# Editing a minibinder against a bacterial DUF2493 domain-containing protein

Target sequence: MPARVIVAGSRSFNDGAHLAWSLDRLLARLDQETIILSGGARGADTLGERYAVDRGLSLMREPADWDRYGRAAGMIRNQHMSFLASHLVAFWDGTSPGTRAMIEIARNDRLQVRVVPT

Starting binder: QQPDIGLSFLLAFGDVVEDPEEFGKRLEEFFKRAENLDFDDRMAAVDEFLENVPDPDYREAMRKLLKAYYERKEELKARRQ

A model of the two together, with the target as the first chain:
Amino acid sequence: MPARVIVAGSRSFNDGAHLAWSLDRLLARLDQETIILSGGARGADTLGERYAVDRGLSLMREPADWDRYGRAAGMIRNQHMSFLASHLVAFWDGTSPGTRAMIEIARNDRLQVRVVPT
Amino acid sequence: QQPDIGLSFLLAFGDVVEDPEEFGKRLEEFFKRAENLDFDDRMAAVDEFLENVPDPDYREAMRKLLKAYYERKEELKARRQ
């Protein structure tokens, strides 16, 4: 069964090399087929999608449905990703509330969580 | 050891339901009732619980989340065999 890895982080994060280095190390340790899960936002999410394409990994995108769910859309999307996933890698500046919320959801669901300071 | 699914639902939906305290109480009762059911009976109980969620969009969102939650539990159970 494949590992399902959420890649999340700040919308301002733009260091693709740092993201790729971090993910290469994690995935080498998993020794499993890997699916990347992305919330579809700018920044870390988009860089994670690019990483998946560059490495030939399966990619699942779960964008928030702001039109249907309004201000609840982000949390609904994050919770759904967490129920599908086994790991979270978060590129977090220590302040982004959206990234903090994703981390808290994943920890509550007992995912393997790695926070990469940015 | 167990995820706090009730908290997850309050965080996701608490600001958009009419009565968050009642919703939280109903969630707790539902999870307790569903704890000892098999998958098919759990999904029937989900559909019964959701009859009291009037907004069809949030009803569908909650159903999607509960299904994913119980499917994950079945997947993890199967891996331990």

The structures and binding changes we will look at all come from computer prediction, not from measurement.

## 1. R72Q and E75D

We begin with R72Q and E75D in the binder's fourth helix, and the variant ranks far below the starting design, our baseline. Q72 gains a hydrogen bond to the backbone of target F83, which arginine only grazed. But E75 lay against target M1 and formed a salt bridge with target R4, and D75 keeps neither. Aspartate may simply be too short to reach, though we cannot separate the edits.

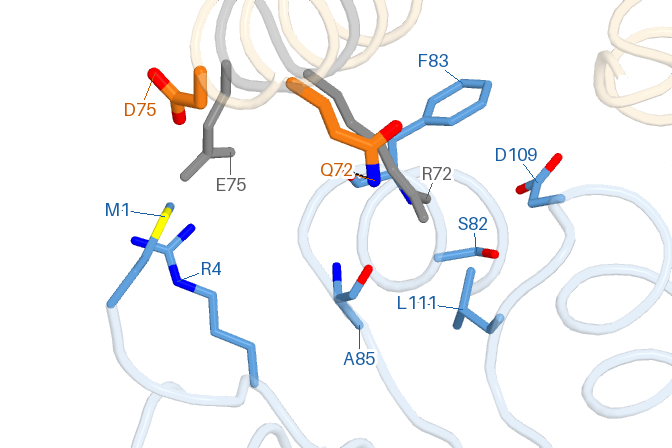
R72Q and E75D near target M1, R4 and F83, with old side chains gray, new ones orange and target residues blue. The close-ups each come from a single predicted structure, whose polar contacts are dashed; only those that persist from model to model count as bonds in the text.

## 2. I5A and S8R

With I5A and S8R in the first helix, the binder is predicted to bind worse. A5 gives up isoleucine's contact with target F83. S8 hydrogen-bonded to target Q79 and N108, whereas R8 only brushes N108. Binder P3 and D4 also let go of the target, so this end may be loosening. The baseline stands.

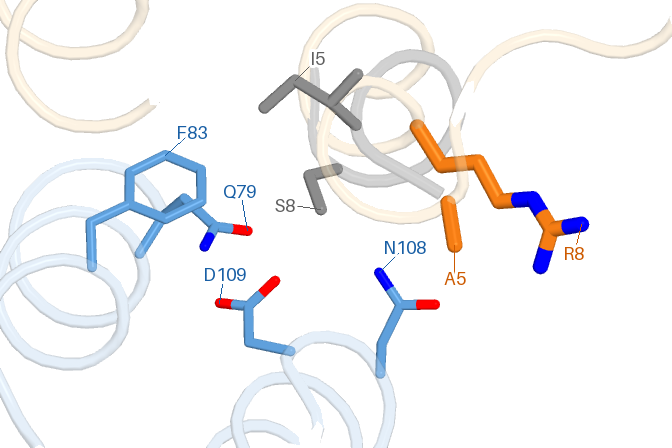
S8R and I5A beside target Q79, F83, N108 and D109.

## 3. I5A, E60D and R72K

Combining I5A with E60D and R72K ranks higher. A5 again loses target F83, but D60 forms a salt bridge with target R68, which glutamate hardly reached. K72 rests on F83 and hydrogen-bonds to the backbone of target S82 and A85, where exposed carbonyls would suit a lysine. These gains plausibly outweigh the loss, and all three edits enter the baseline.

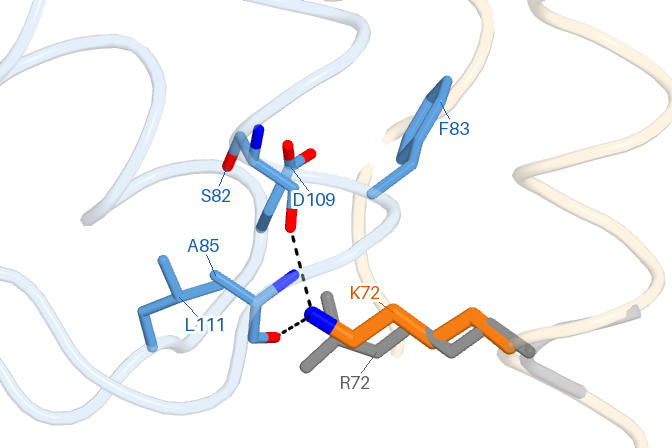
R72K with target S82, F83 and A85.

## 4. P3K, L7F and E75I

Next come P3K, L7F and E75I, which lower the ranking. K3 loses proline's contact with target D109, F7 loses leucine's with target N108, and I75 only skims target M1. A new salt bridge from binder D4 to target R110 apparently does not compensate, and we keep the baseline.

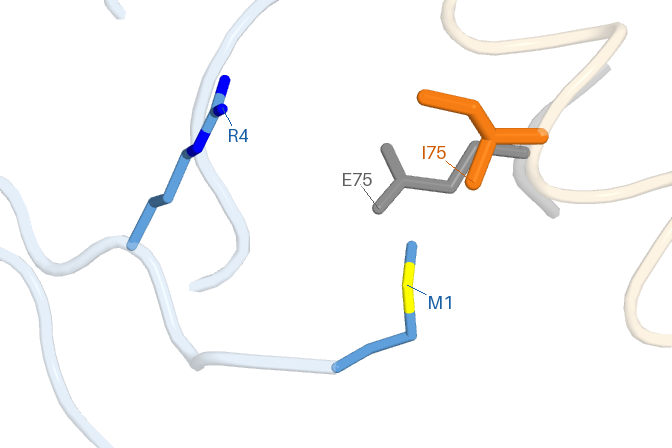
E75I near target M1 and R4.

## 5. D57A and K72R

D57A with K72R leaves predicted binding about the same. A57 still touches target R68 and Y69 but cannot form aspartate's salt bridge with R68; perhaps binder D60 covers that need. R72 stays on target F83, trading backbone hydrogen bonds at S82 and A85 for one at D109. Neither edit is kept.

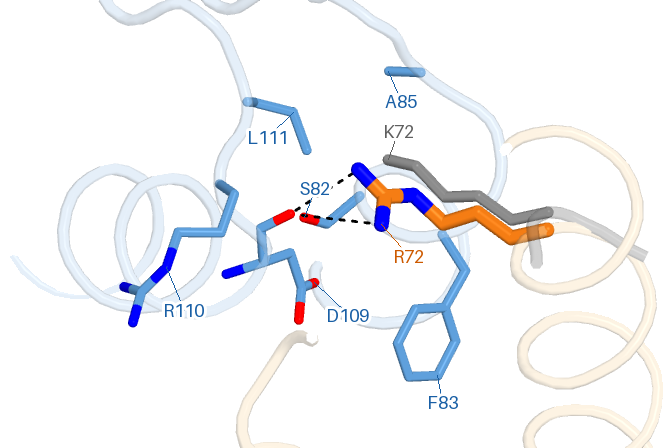
K72R among target S82, F83, A85 and D109.

## 6. L7I, A12I and E75G

The ranking also holds roughly level with L7I, A12I and E75G. I7 loses target N108 and G75 loses target M1, while the larger side chain at 12 moves from target I76 to M75 and Q79. Gains and losses may cancel. Notice that binder position 75 can shed its side chain here without an overall penalty. The baseline is unchanged.

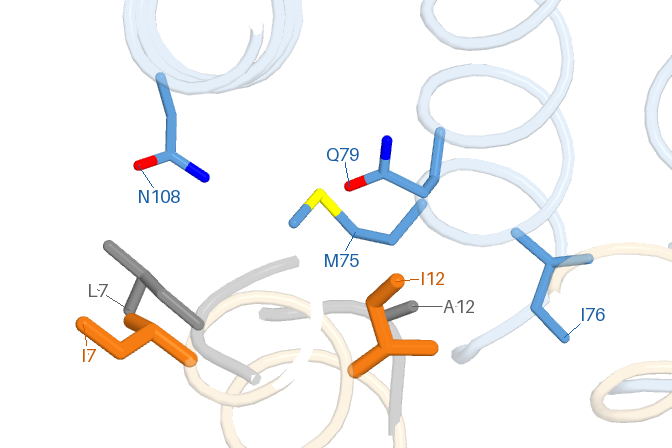
A12I and L7I with target M75, I76, Q79 and N108.

## 7. Q2N and K32E

Now take Q2N, near the binder's N-terminus, and K32E, in its second helix: predicted binding gets worse. Q2 only grazed target R110, and neither new residue holds a steady contact. Binder L7 slips off target N108, but the contacts do not really explain this result. Both edits are dropped.

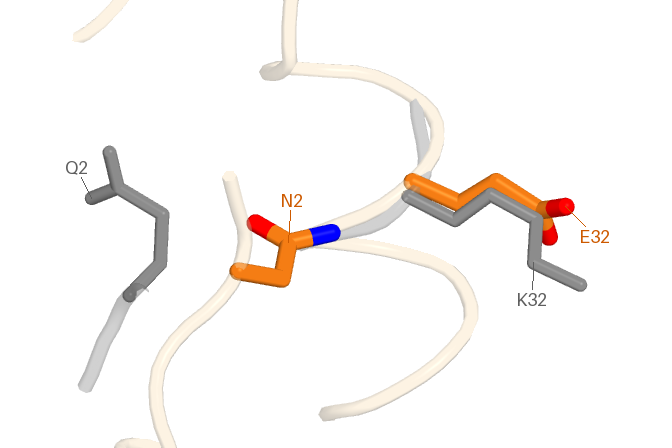
Q2N and K32E, with the old binder laid onto the new pose and no target residue close enough to draw.

## 8. F9M, Y69W and E75A

A variant carrying F9M, Y69W and E75A ranks far lower. Binder F9 and Y69 both sat against target F83; tryptophan keeps that contact, but methionine does not. A75 leaves target M1, and binder K64 loses its salt bridge with target E62. Since glycine was tolerated at 75, the altered aromatic residues are reasonable suspects. We stay with the baseline.

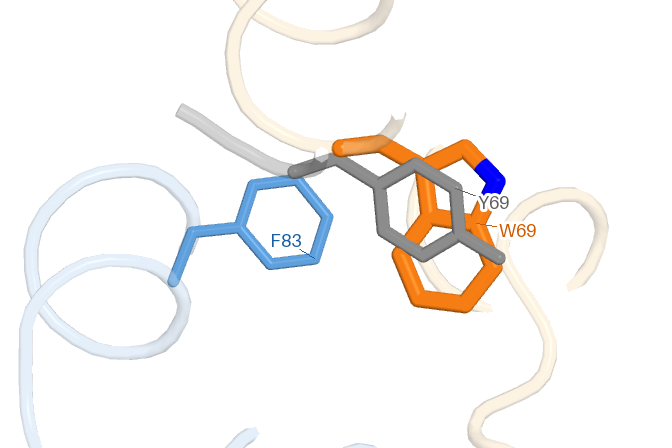
Y69W beside target F83.

## 9. L7F and F13L

L7F and F13L, both in the first helix, are predicted to bind far worse together. F7 again loses target N108. L13 keeps phenylalanine's contact with target I76 and adds M75, yet binder P3 comes away from target D109 and binder S8 loses its hydrogen bond to N108. The helix may be sitting less well, and neither edit is carried forward.

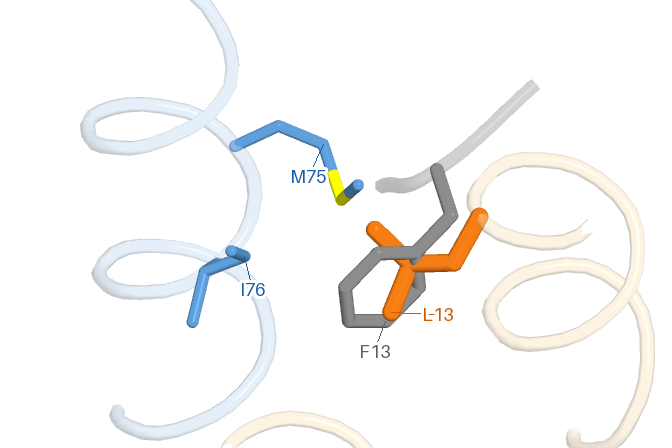
F13L against target M75 and I76.

## 10. S8K and A12V

With S8K and A12V, the binder is predicted to bind better. K8 exchanges serine's hydrogen bonding for a salt bridge with target D109 and a hydrogen bond to the backbone of N108, while still touching F83. Alanine at 12 met only target I76; valine also reaches M75 and Q79. Complementary charge and a better-filled hydrophobic patch probably outweigh the contacts lost at binder P3 and L7. This pair joins the baseline.

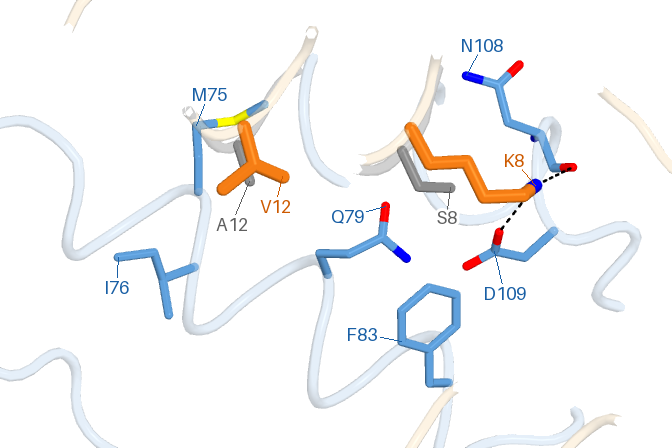
S8K and A12V with target M75, I76, Q79, F83, N108 and D109.

## 11. D57S, A68M and E75D

D57S, A68M and E75D send the ranking far down. M68 extends alanine's contact with target F83 to H80 and L84. However, S57 loses the salt bridge with target R68, D75 loses the one with target R4, and binder K64 parts from target E62. Methionine may crowd the interface, or the lost charge pairs may add up. The baseline stays.

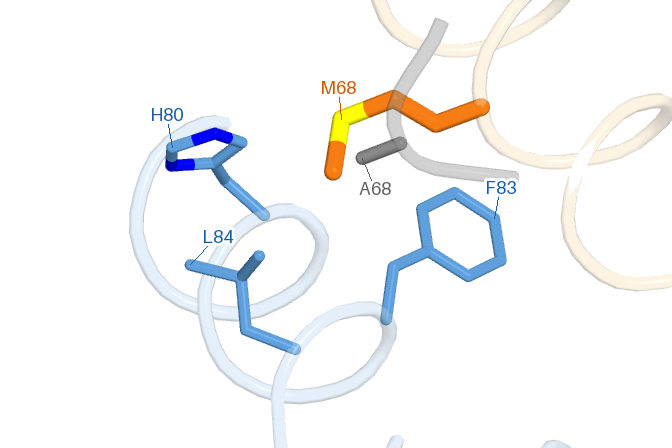
A68M beside target H80, F83 and L84.

## 12. D15Q and L65K

Here the edits are D15Q and L65K, and predicted binding is far worse. The variant cannot be placed reliably, so we have only the old contacts. The backbone of binder D15 hydrogen-bonded to target R71, and L65 nestled against target Q79, H80 and F83. A charge in that sheltered spot is a likely problem, and we discard both edits.

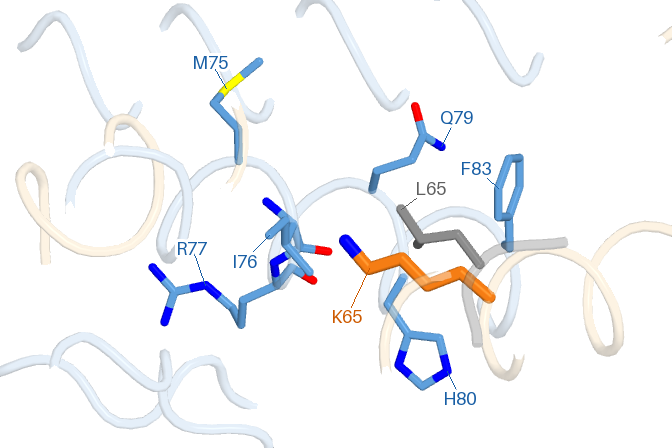
L65K near target Q79, H80 and F83, with the variant laid onto the baseline's pose.

## 13. F13W, D57V and L65R

F13W, D57V and L65R together rank far lower, again without a trustworthy binding position. Tryptophan adds bulk where F13 met target I76, and valine cannot pair with the charge of target R68. Arginine puts another positive charge in leucine's place beside target F83, which strengthens our suspicion about position 65 without isolating it. The baseline holds.

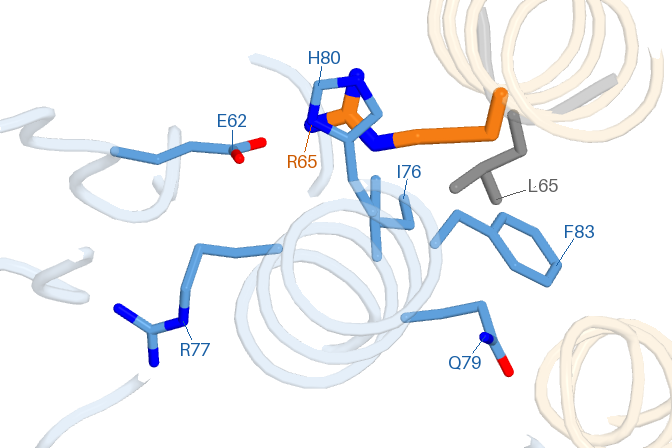
L65R near target Q79, H80 and F83, with the variant laid onto the baseline's pose.

## 14. V16L, A61G and K64H

For V16L, A61G and K64H, the prediction is much worse binding. L16 meets target R71 and A72 as valine did. Glycine, which also tends to destabilize helices, nearly loses A61's contact with target Y69 and I76. H64 shifts to target Y69, giving up lysine's salt bridge with E62 and its contact with H80. The fourth helix's losses seem the likelier cause, and nothing is kept.

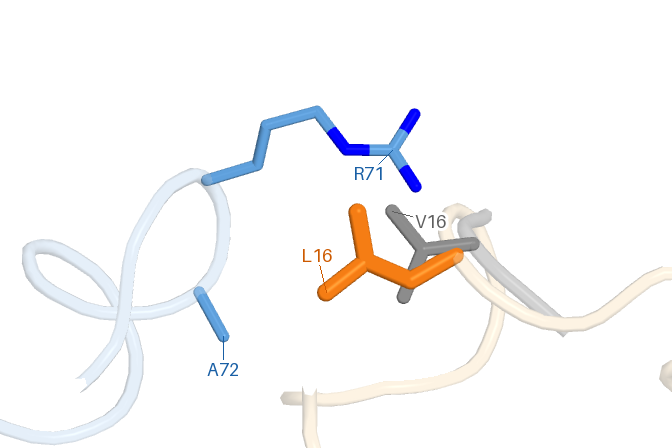
V16L near target R71 and A72, with the old binder laid onto the new pose.

## 15. L11N and K77E

L11N with K77E ranks about level with the baseline, which we retain. Leucine lay against target M75, while asparagine only brushes M75 and I105. Position 77 has no steady contact either way. Binder R79 is no longer close to the like charge of target R4, so either small effects cancel or these positions matter little.

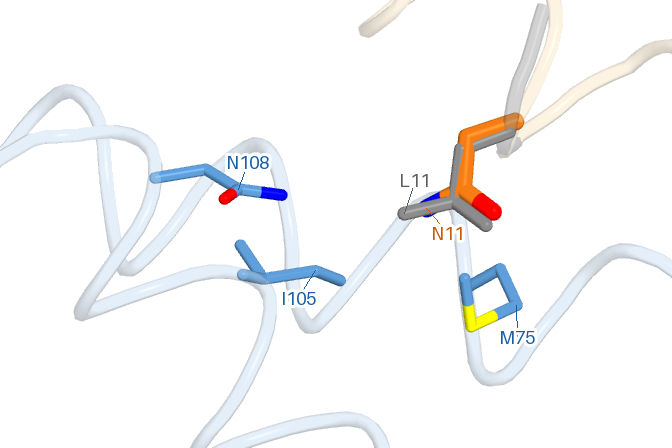
L11N near target M75, I105 and N108.

## 16. F13L, D15S and D60Q

The combination of F13L, D15S and D60Q is predicted to bind far worse. L13 again touches target M75 and I76, S15 loses the backbone hydrogen bond to target R71, and Q60 reduces the salt bridge with target R68 to a hydrogen bond. Binder K8 also leaves target F83, N108 and D109. Both F13L variants disturb position 8, suggesting that the ring helps seat this helix. We keep the baseline.

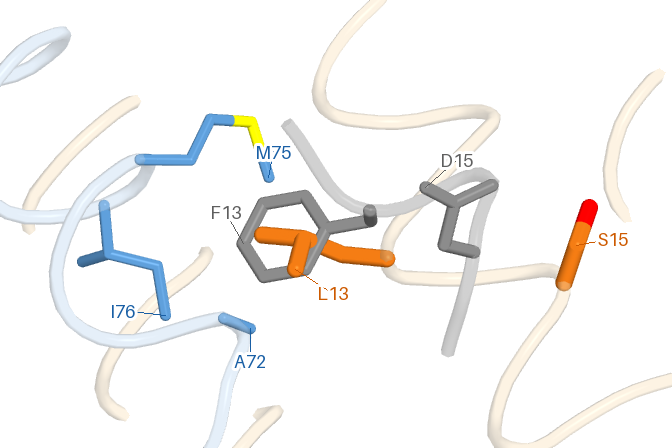
F13L and D15S with target A72, M75 and I76.

## 17. Y69L, K72E and E75Q

With Y69L, K72E and E75Q, the ranking falls sharply, and the complex is too uncertain to read new contacts from. Leucine removes an aromatic neighbor of target F83, and glutamine removes the charge paired with target R4. Glutamate cannot donate the hydrogen bond that K72 made to the backbone of target A85. Any of these could contribute, and none is kept.

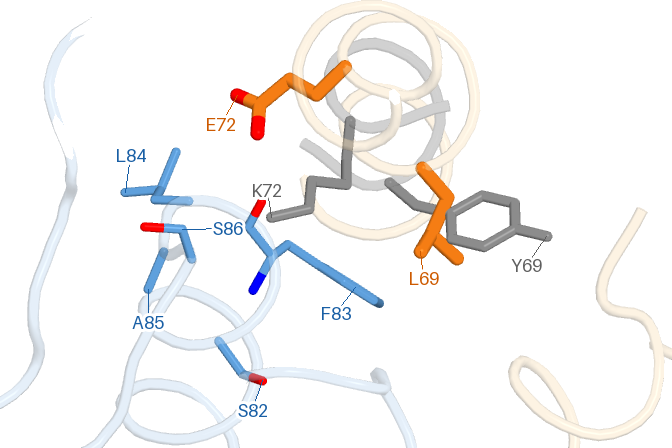
K72E and Y69L near target S82, F83 and A85, with the variant laid onto the baseline's pose.

## What this target wants from a binder

The best design is variant 10, carrying I5A, S8K, A12V, E60D and R72K. It is predicted to bind far better than the starting design, with a confidently modelled interface.

Final binder: QQPDAGLKFLLVFGDVVEDPEEFGKRLEEFFKRAENLDFDDRMAAVDEFLENVPDPDYRDAMRKLLKAYYEKKEELKARRQ

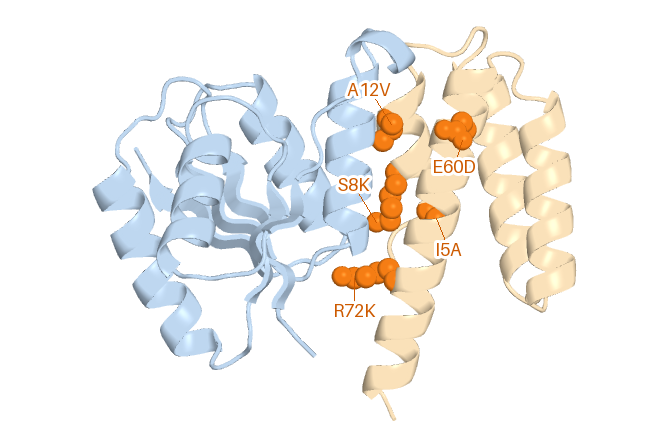
The final complex, with the target pale blue, the binder pale orange and side chains that differ from the start as orange spheres.

Because the edits came in groups, our lessons about single positions are inferences. The predictions favor a hydrophobic center covering target M75, I76 and F83. On the binder, that means aromatic rings at 9, 13 and 69, valine at 12, leucine at 65, and small alanines at 61 and 68.

Around that center, they favor complementary charges: binder K8 for target D109, D60 for target R68, and K64 for target E62. D57 also pairs with R68 but looks more dispensable. Position 72 suits a positive hydrogen-bond donor facing the target's backbone, and binder D15 holds target R71 through its own backbone. Glutamate at 75 reaches target R4 where aspartate does not, although a variant with glycine there holds its rank.

The predictions argue against a positive charge at 65, replacing the central aromatic residues, and giving up several salt bridges at once. They also warn us that an added contact can come with a lower rank when others are lost elsewhere.